The antibody Fv studied here covers a surface of an anticodon-binding domain-containing protein from Pentapetalae where helices, strands and loops meet, mixing hydrophobic patches with polar and charged groups.

Target: MRPSQAGDEQLNVFRFPPLVAPIKCTVFPLVQNQKYEEVSKVISQSLTSAGISHKIDITGTSIGKRYARTDELGVPFAITVDSTSSATIRERDSKDQIRVNVEEAATVVKDVTDGRRTWEDVWSTFPHHSSGSADE

Starting Fv: VH: QVQLVQSGAEVKKPGASVKVSCKGSGYKITSYATHWVRQAPGQRLEWIGEILPALGFIKYNQKFKGRVTLTVDISASTAYMELSSLRSEDTAVYYCARHDSDLMGNGLAIWGQGTLVTVSS VL: DVVMTQSPLSLPVTPGEPASISCRSSQSLVDSNGFSFLNWYLQKPGQSPQLLIYGASKRFSGVPDRFSGSGSGTDFTLKISRVEAEDVGVYYCMQSSLTPDTFGQGTKVEIK

All structures and outcomes are model predictions, untested by experiment. Numbering is sequential along each chain. Antibody residues are marked heavy-chain or light-chain; unmarked residues are the target's. The parent sequence is the best design so far.

## Candidate 1

Heavy-chain Asp102 grazes Arg99 and Pro127, heavy-chain Met104 rests on Leu30 and Asp82, and heavy-chain Asn106 hydrogen-bonds to Thr84. Suppose heavy-chain D102L, M104I and N106D were present. Would the antibody become a poorer binder?

Result: No, it is predicted to be better, and all three substitutions carry forward. The leucine packs against Pro127, the isoleucine meets Asp82 and His129, and the aspartate keeps Thr84 while adding a hydrogen bond to Tyr36. Both packing and polar bonding may contribute.

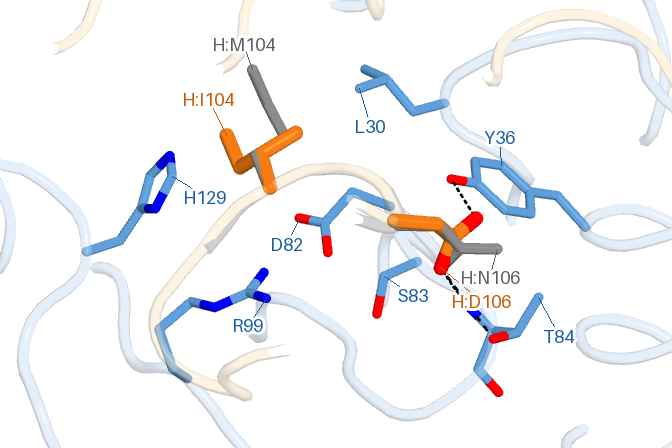
Heavy-chain N106D and M104I near Tyr36, Asp82, Thr84 and His129, with old side chains gray, new ones orange and target residues blue. Throughout, dashed lines are the polar contacts of just the one model drawn; some don't hold up in repeat predictions, and the text doesn't count them.

## Candidate 2

Heavy-chain Leu102 lies against Pro127, and the heavy-chain Leu103 backbone bonds to Arg99. Should a variant with heavy-chain L102P and L103N bind worse than the parent sequence?

Result: Yes, far worse in the prediction, with no reliable placement on the target. Proline may distort the loop backbone that reaches Arg99.

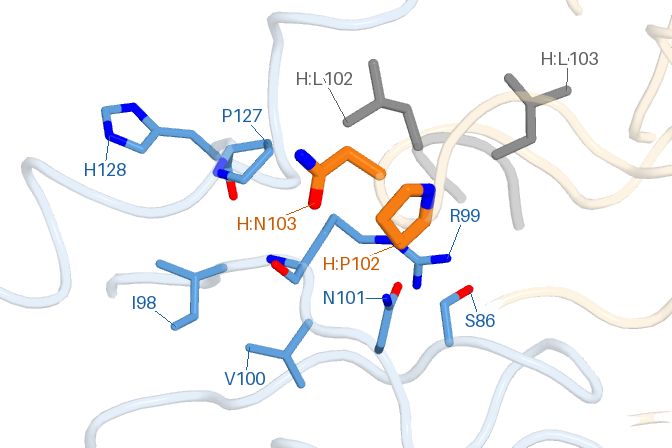
Heavy-chain L102P and L103N laid onto the parent's pose, near Arg99 and Pro127.

## Candidate 3

Heavy-chain Ser31 hydrogen-bonds to Glu103, heavy-chain Tyr32 skims Ser85 and Asn101, and light-chain Asp31 touches Val31. How would heavy-chain S31H and Y32S with light-chain D31M affect binding?

Result: Negatively, the model suggests. The histidine bonds to Asn101 and Glu103, and the methionine contacts Val31 and Asn33. However, heavy-chain Asp106 loses its hold on Ser83 and Thr84, which may outweigh those gains.

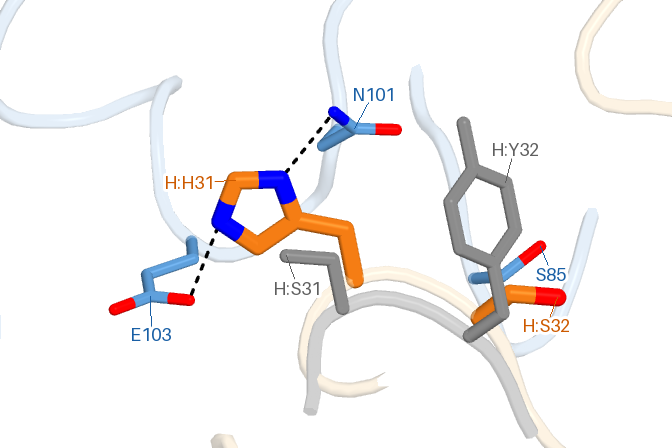
Heavy-chain S31H and Y32S beside Ser85, Asn101 and Glu103.

## Candidate 4

Heavy-chain Phe57 lies across Lys35, Glu38, Val39 and Thr84, while heavy-chain Leu102 covers Pro127. Do heavy-chain F57N and L102D improve or worsen binding?

Result: They worsen predicted binding. The asparagine finds no lasting partner, the aspartate only brushes Arg99 and Pro127, and heavy-chain Glu50 loses its salt bridge to Lys35. Small polar groups probably cannot replace the hydrophobic packing.

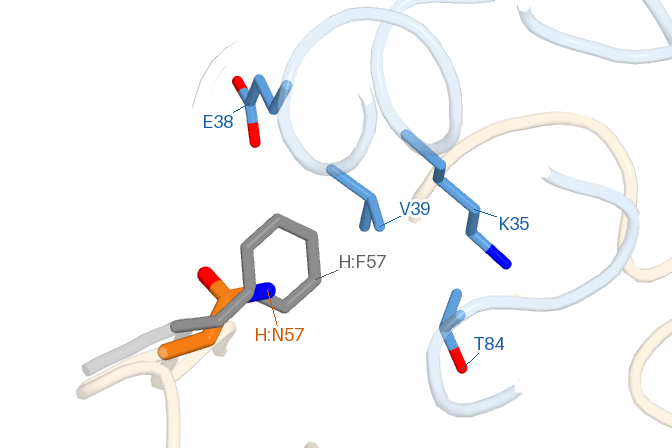
Heavy-chain F57N with Lys35, Glu38, Val39 and Thr84.

## Candidate 5

Light-chain Ser61 has no persistent target contact, and light-chain Thr99 just reaches Lys35. Do light-chain S61N and T99Q improve recognition?

Result: No; predicted recognition is about the same, so neither is kept. The asparagine stays out of contact, and the glutamine packs against Lys35 without evident benefit.

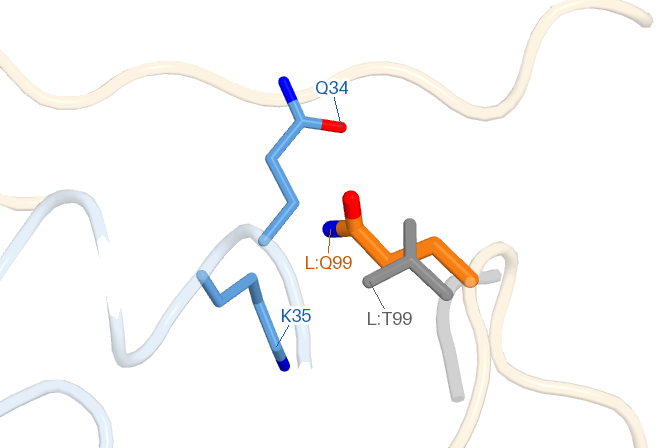
Light-chain T99Q beside Gln34 and Lys35.

## Candidate 6

Light-chain Asp31 sits against Val31, and light-chain Phe37 against Leu30, Val31 and Tyr36. Do light-chain D31A and F37Y raise, lower or preserve binding?

Result: They raise predicted binding, and both join the parent sequence. The tyrosine retains the ring contacts and hydrogen-bonds to the Asp82 backbone, while the alanine meets Leu30. Adding that bond and removing a charge from a hydrophobic patch plausibly outweigh the hydrogen bonds lost nearby.

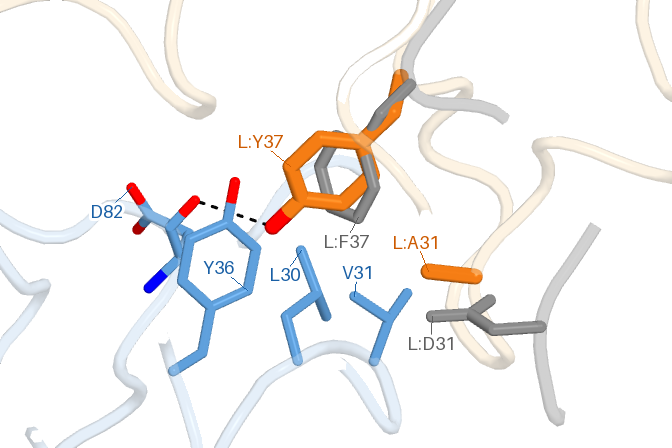
Light-chain F37Y and D31A with Leu30, Val31, Tyr36 and Asp82.

## Candidate 7

Heavy-chain Ser31 bonds to Glu103, light-chain Phe35 now contacts Ala134, and light-chain Tyr37 links the Leu30 patch to Asp82. Would heavy-chain S31Q with light-chain F35R and Y37S make a poorer binder?

Result: Yes, a far poorer one is predicted. The glutamine keeps the Glu103 bond and the arginine forms a salt bridge with Asp135, but the serine hardly reaches the target. Losing the tyrosine ring is a likely cost.

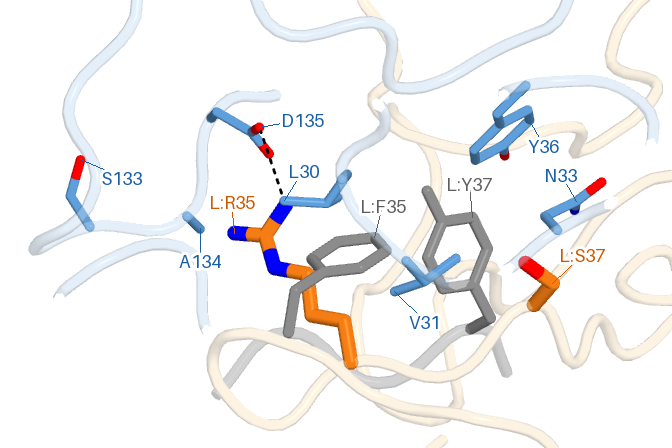
Light-chain F35R and Y37S with Leu30, Val31, Tyr36, Ala134 and Asp135.

## Candidate 8

The light-chain Ser96 backbone bonds to Asn33 and Tyr36, and light-chain Leu98 grazes Gln32 and Asn33. Should the variant with light-chain S96Y and L98N bind worse than the parent sequence?

Result: Yes, it is expected to bind far worse. Those backbone bonds disappear, the tyrosine merely brushes Tyr36, and the asparagine makes no stable contact. A bulky ring may not fit where the serine sits.

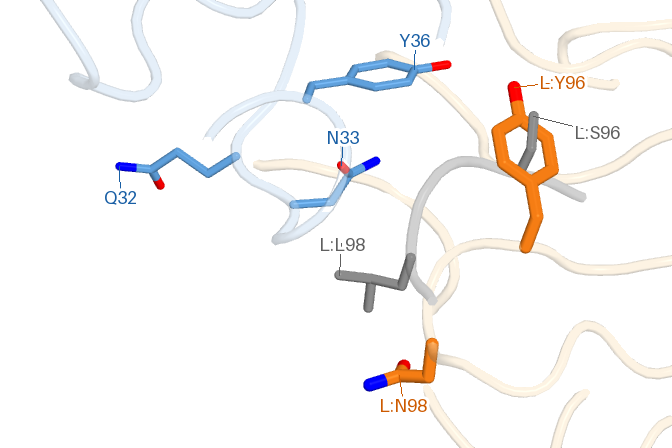
Light-chain S96Y and L98N near Gln32, Asn33 and Tyr36.

## Candidate 9

Heavy-chain Tyr32 leans on Asn101, the heavy-chain Leu103 backbone bonds to Arg99, and light-chain Tyr37 contacts Leu30, Val31, Tyr36 and Asp82. What is the impact of heavy-chain Y32L and L103Y with light-chain Y37H?

Result: Negative, according to the prediction. The new leucine meets Ser85 and the Arg99 bond survives, but the histidine retains only Val31 and Tyr36. Its smaller ring seems unable to span from Leu30 to Asp82.

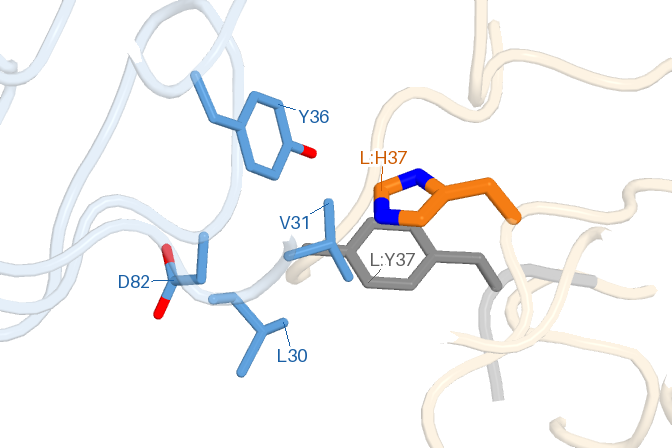
Light-chain Y37H with Leu30, Val31, Tyr36 and Asp82.

## Candidate 10

Heavy-chain Ser31 bonds to Glu103, and light-chain Tyr37 covers the Leu30 patch. Do heavy-chain S31H and light-chain Y37N improve or worsen binding?

Result: They worsen modelled binding. The histidine keeps the Glu103 bond, but the asparagine offers only a hydrogen bond to Tyr36, again suggesting that this patch needs aromatic packing.

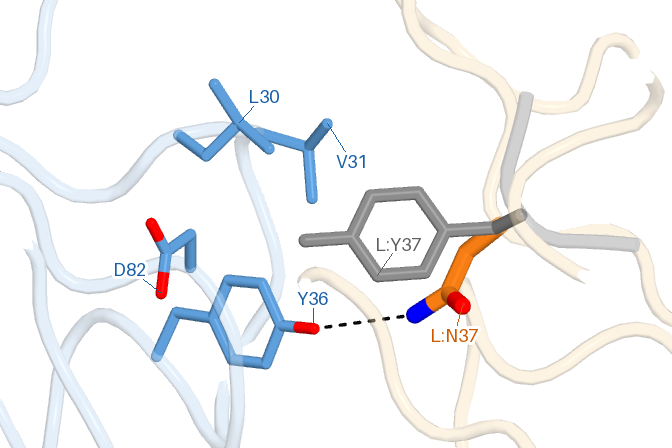
Light-chain Y37N with Leu30, Val31, Tyr36 and Asp82.

## Candidate 11

Heavy-chain His99 lightly touches Ser83, Ser85, Ser86 and Arg99. Backbone bonds join heavy-chain Gly105 to Asp82, and light-chain Ser96 to Asn33 and Tyr36. Do heavy-chain H99F and G105S with light-chain S96T improve recognition?

Result: No, predicted recognition worsens greatly, and no dependable complex emerges. Each substitution adds bulk, so crowding is possible, though none can be singled out.

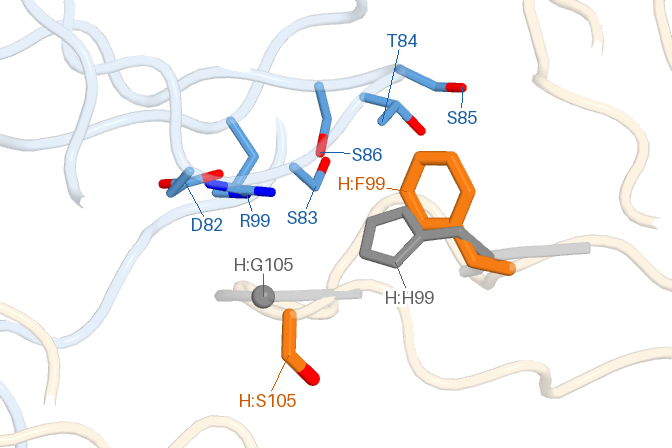
Heavy-chain H99F and G105S near Asp82, Ser83, Ser85 and Arg99.

## Candidate 12

Heavy-chain Ser31 bonds to Glu103, and the light-chain Ser96 backbone to Asn33 and Tyr36. Do heavy-chain S31Y and light-chain S96Y raise, lower or preserve binding?

Result: They sharply lower predicted binding, leaving the pose too uncertain to read contacts. Candidates 8 and 11 also enlarge light-chain Ser96, which suggests limited room there.

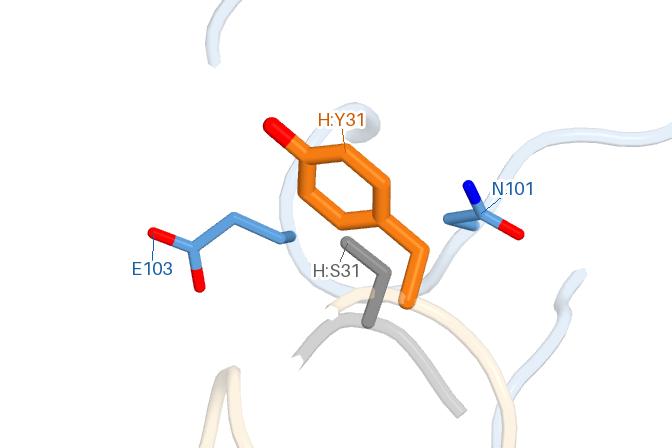
Heavy-chain S31Y beside Asn101 and Glu103.

## Candidate 13

Heavy-chain Ile104 packs against Asp82 and His129, and the heavy-chain Gly105 backbone bonds to Asp82. Suppose heavy-chain I104L and G105M were present. Would binding be poorer?

Result: Yes, far poorer in the model, which cannot place the antibody with confidence. As in candidate 11, replacing glycine may block a close approach or a backbone shape the loop needs.

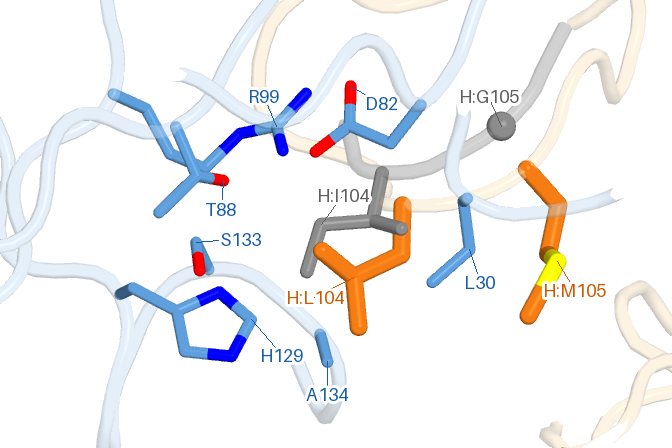
Heavy-chain I104L and G105M near Leu30, Asp82 and His129.

## Candidate 14

Heavy-chain Ser31 bonds to Glu103, heavy-chain Leu55 contacts Val42, Val102 and Glu103, and heavy-chain His99 skims Ser85 and its neighbours. Should a variant with heavy-chain S31K, L55V and H99E bind worse than the parent sequence?

Result: No, it is predicted to bind better, and all three are kept. The lysine packs against Glu103 and bonds through its backbone to Asn101, while the valine retains the leucine's contacts. The glutamate hydrogen-bonds to both the side chain and backbone of Ser85. Those bonds, and a positive charge near Glu103, may explain the gain.

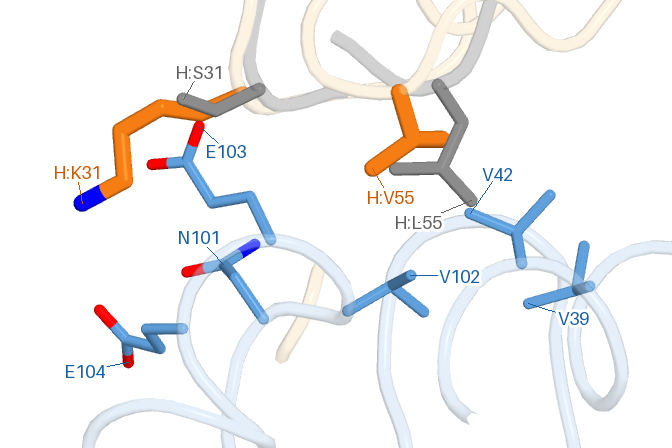
Heavy-chain L55V and S31K with Val42, Asn101, Val102 and Glu103.

## What does this target want from a binder?

Candidate 14 is the best design overall: VH: QVQLVQSGAEVKKPGASVKVSCKGSGYKITKYATHWVRQAPGQRLEWIGEILPAVGFIKYNQKFKGRVTLTVDISASTAYMELSSLRSEDTAVYYCAREDSLLIGDGLAIWGQGTLVTVSS VL: DVVMTQSPLSLPVTPGEPASISCRSSQSLVASNGFSYLNWYLQKPGQSPQLLIYGASKRFSGVPDRFSGSGSGTDFTLKISRVEAEDVGVYYCMQSSLTPDTFGQGTKVEIK

It carries heavy-chain S31K, L55V, H99E, D102L, M104I and N106D, plus light-chain D31A and F37Y. Its interface is confidently modelled, and its predicted binding is far better than the starting design's.

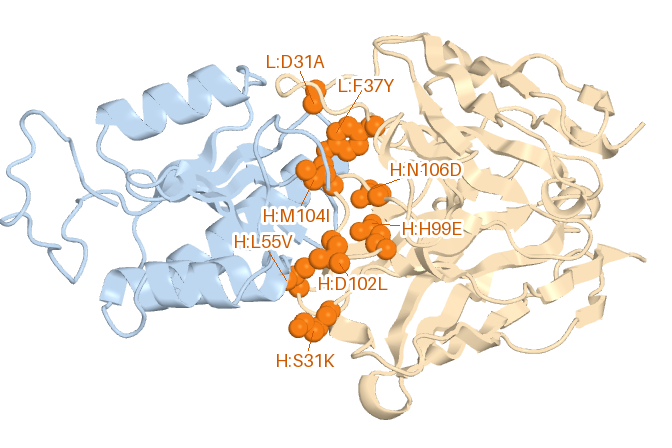
The final complex, with the target pale blue, the antibody pale orange and side chains that differ from the start as orange spheres.

Substitutions come in groups here, so individual roles are inferred. The predictions favor two aromatic anchors: light-chain Tyr37, covering Leu30, Val31 and Tyr36 while bonding to Asp82, and heavy-chain Phe57, lying on the helix from Lys35 to Val39. They also favor nonpolar side chains at light-chain 31 and heavy-chain 55, 102 and 104.

Among polar contacts, they favor acidic residues at heavy-chain 99 and 106 to accept hydrogen bonds from Ser85, Thr84 and Tyr36. Heavy-chain Glu50, heavy-chain Asp106 and light-chain Asp101 pair with Lys35, and lysine fits at heavy-chain 31 beside Glu103.

The predictions argue against shrinking either aromatic anchor, enlarging heavy-chain Gly105 or light-chain Ser96, and putting proline at heavy-chain 102.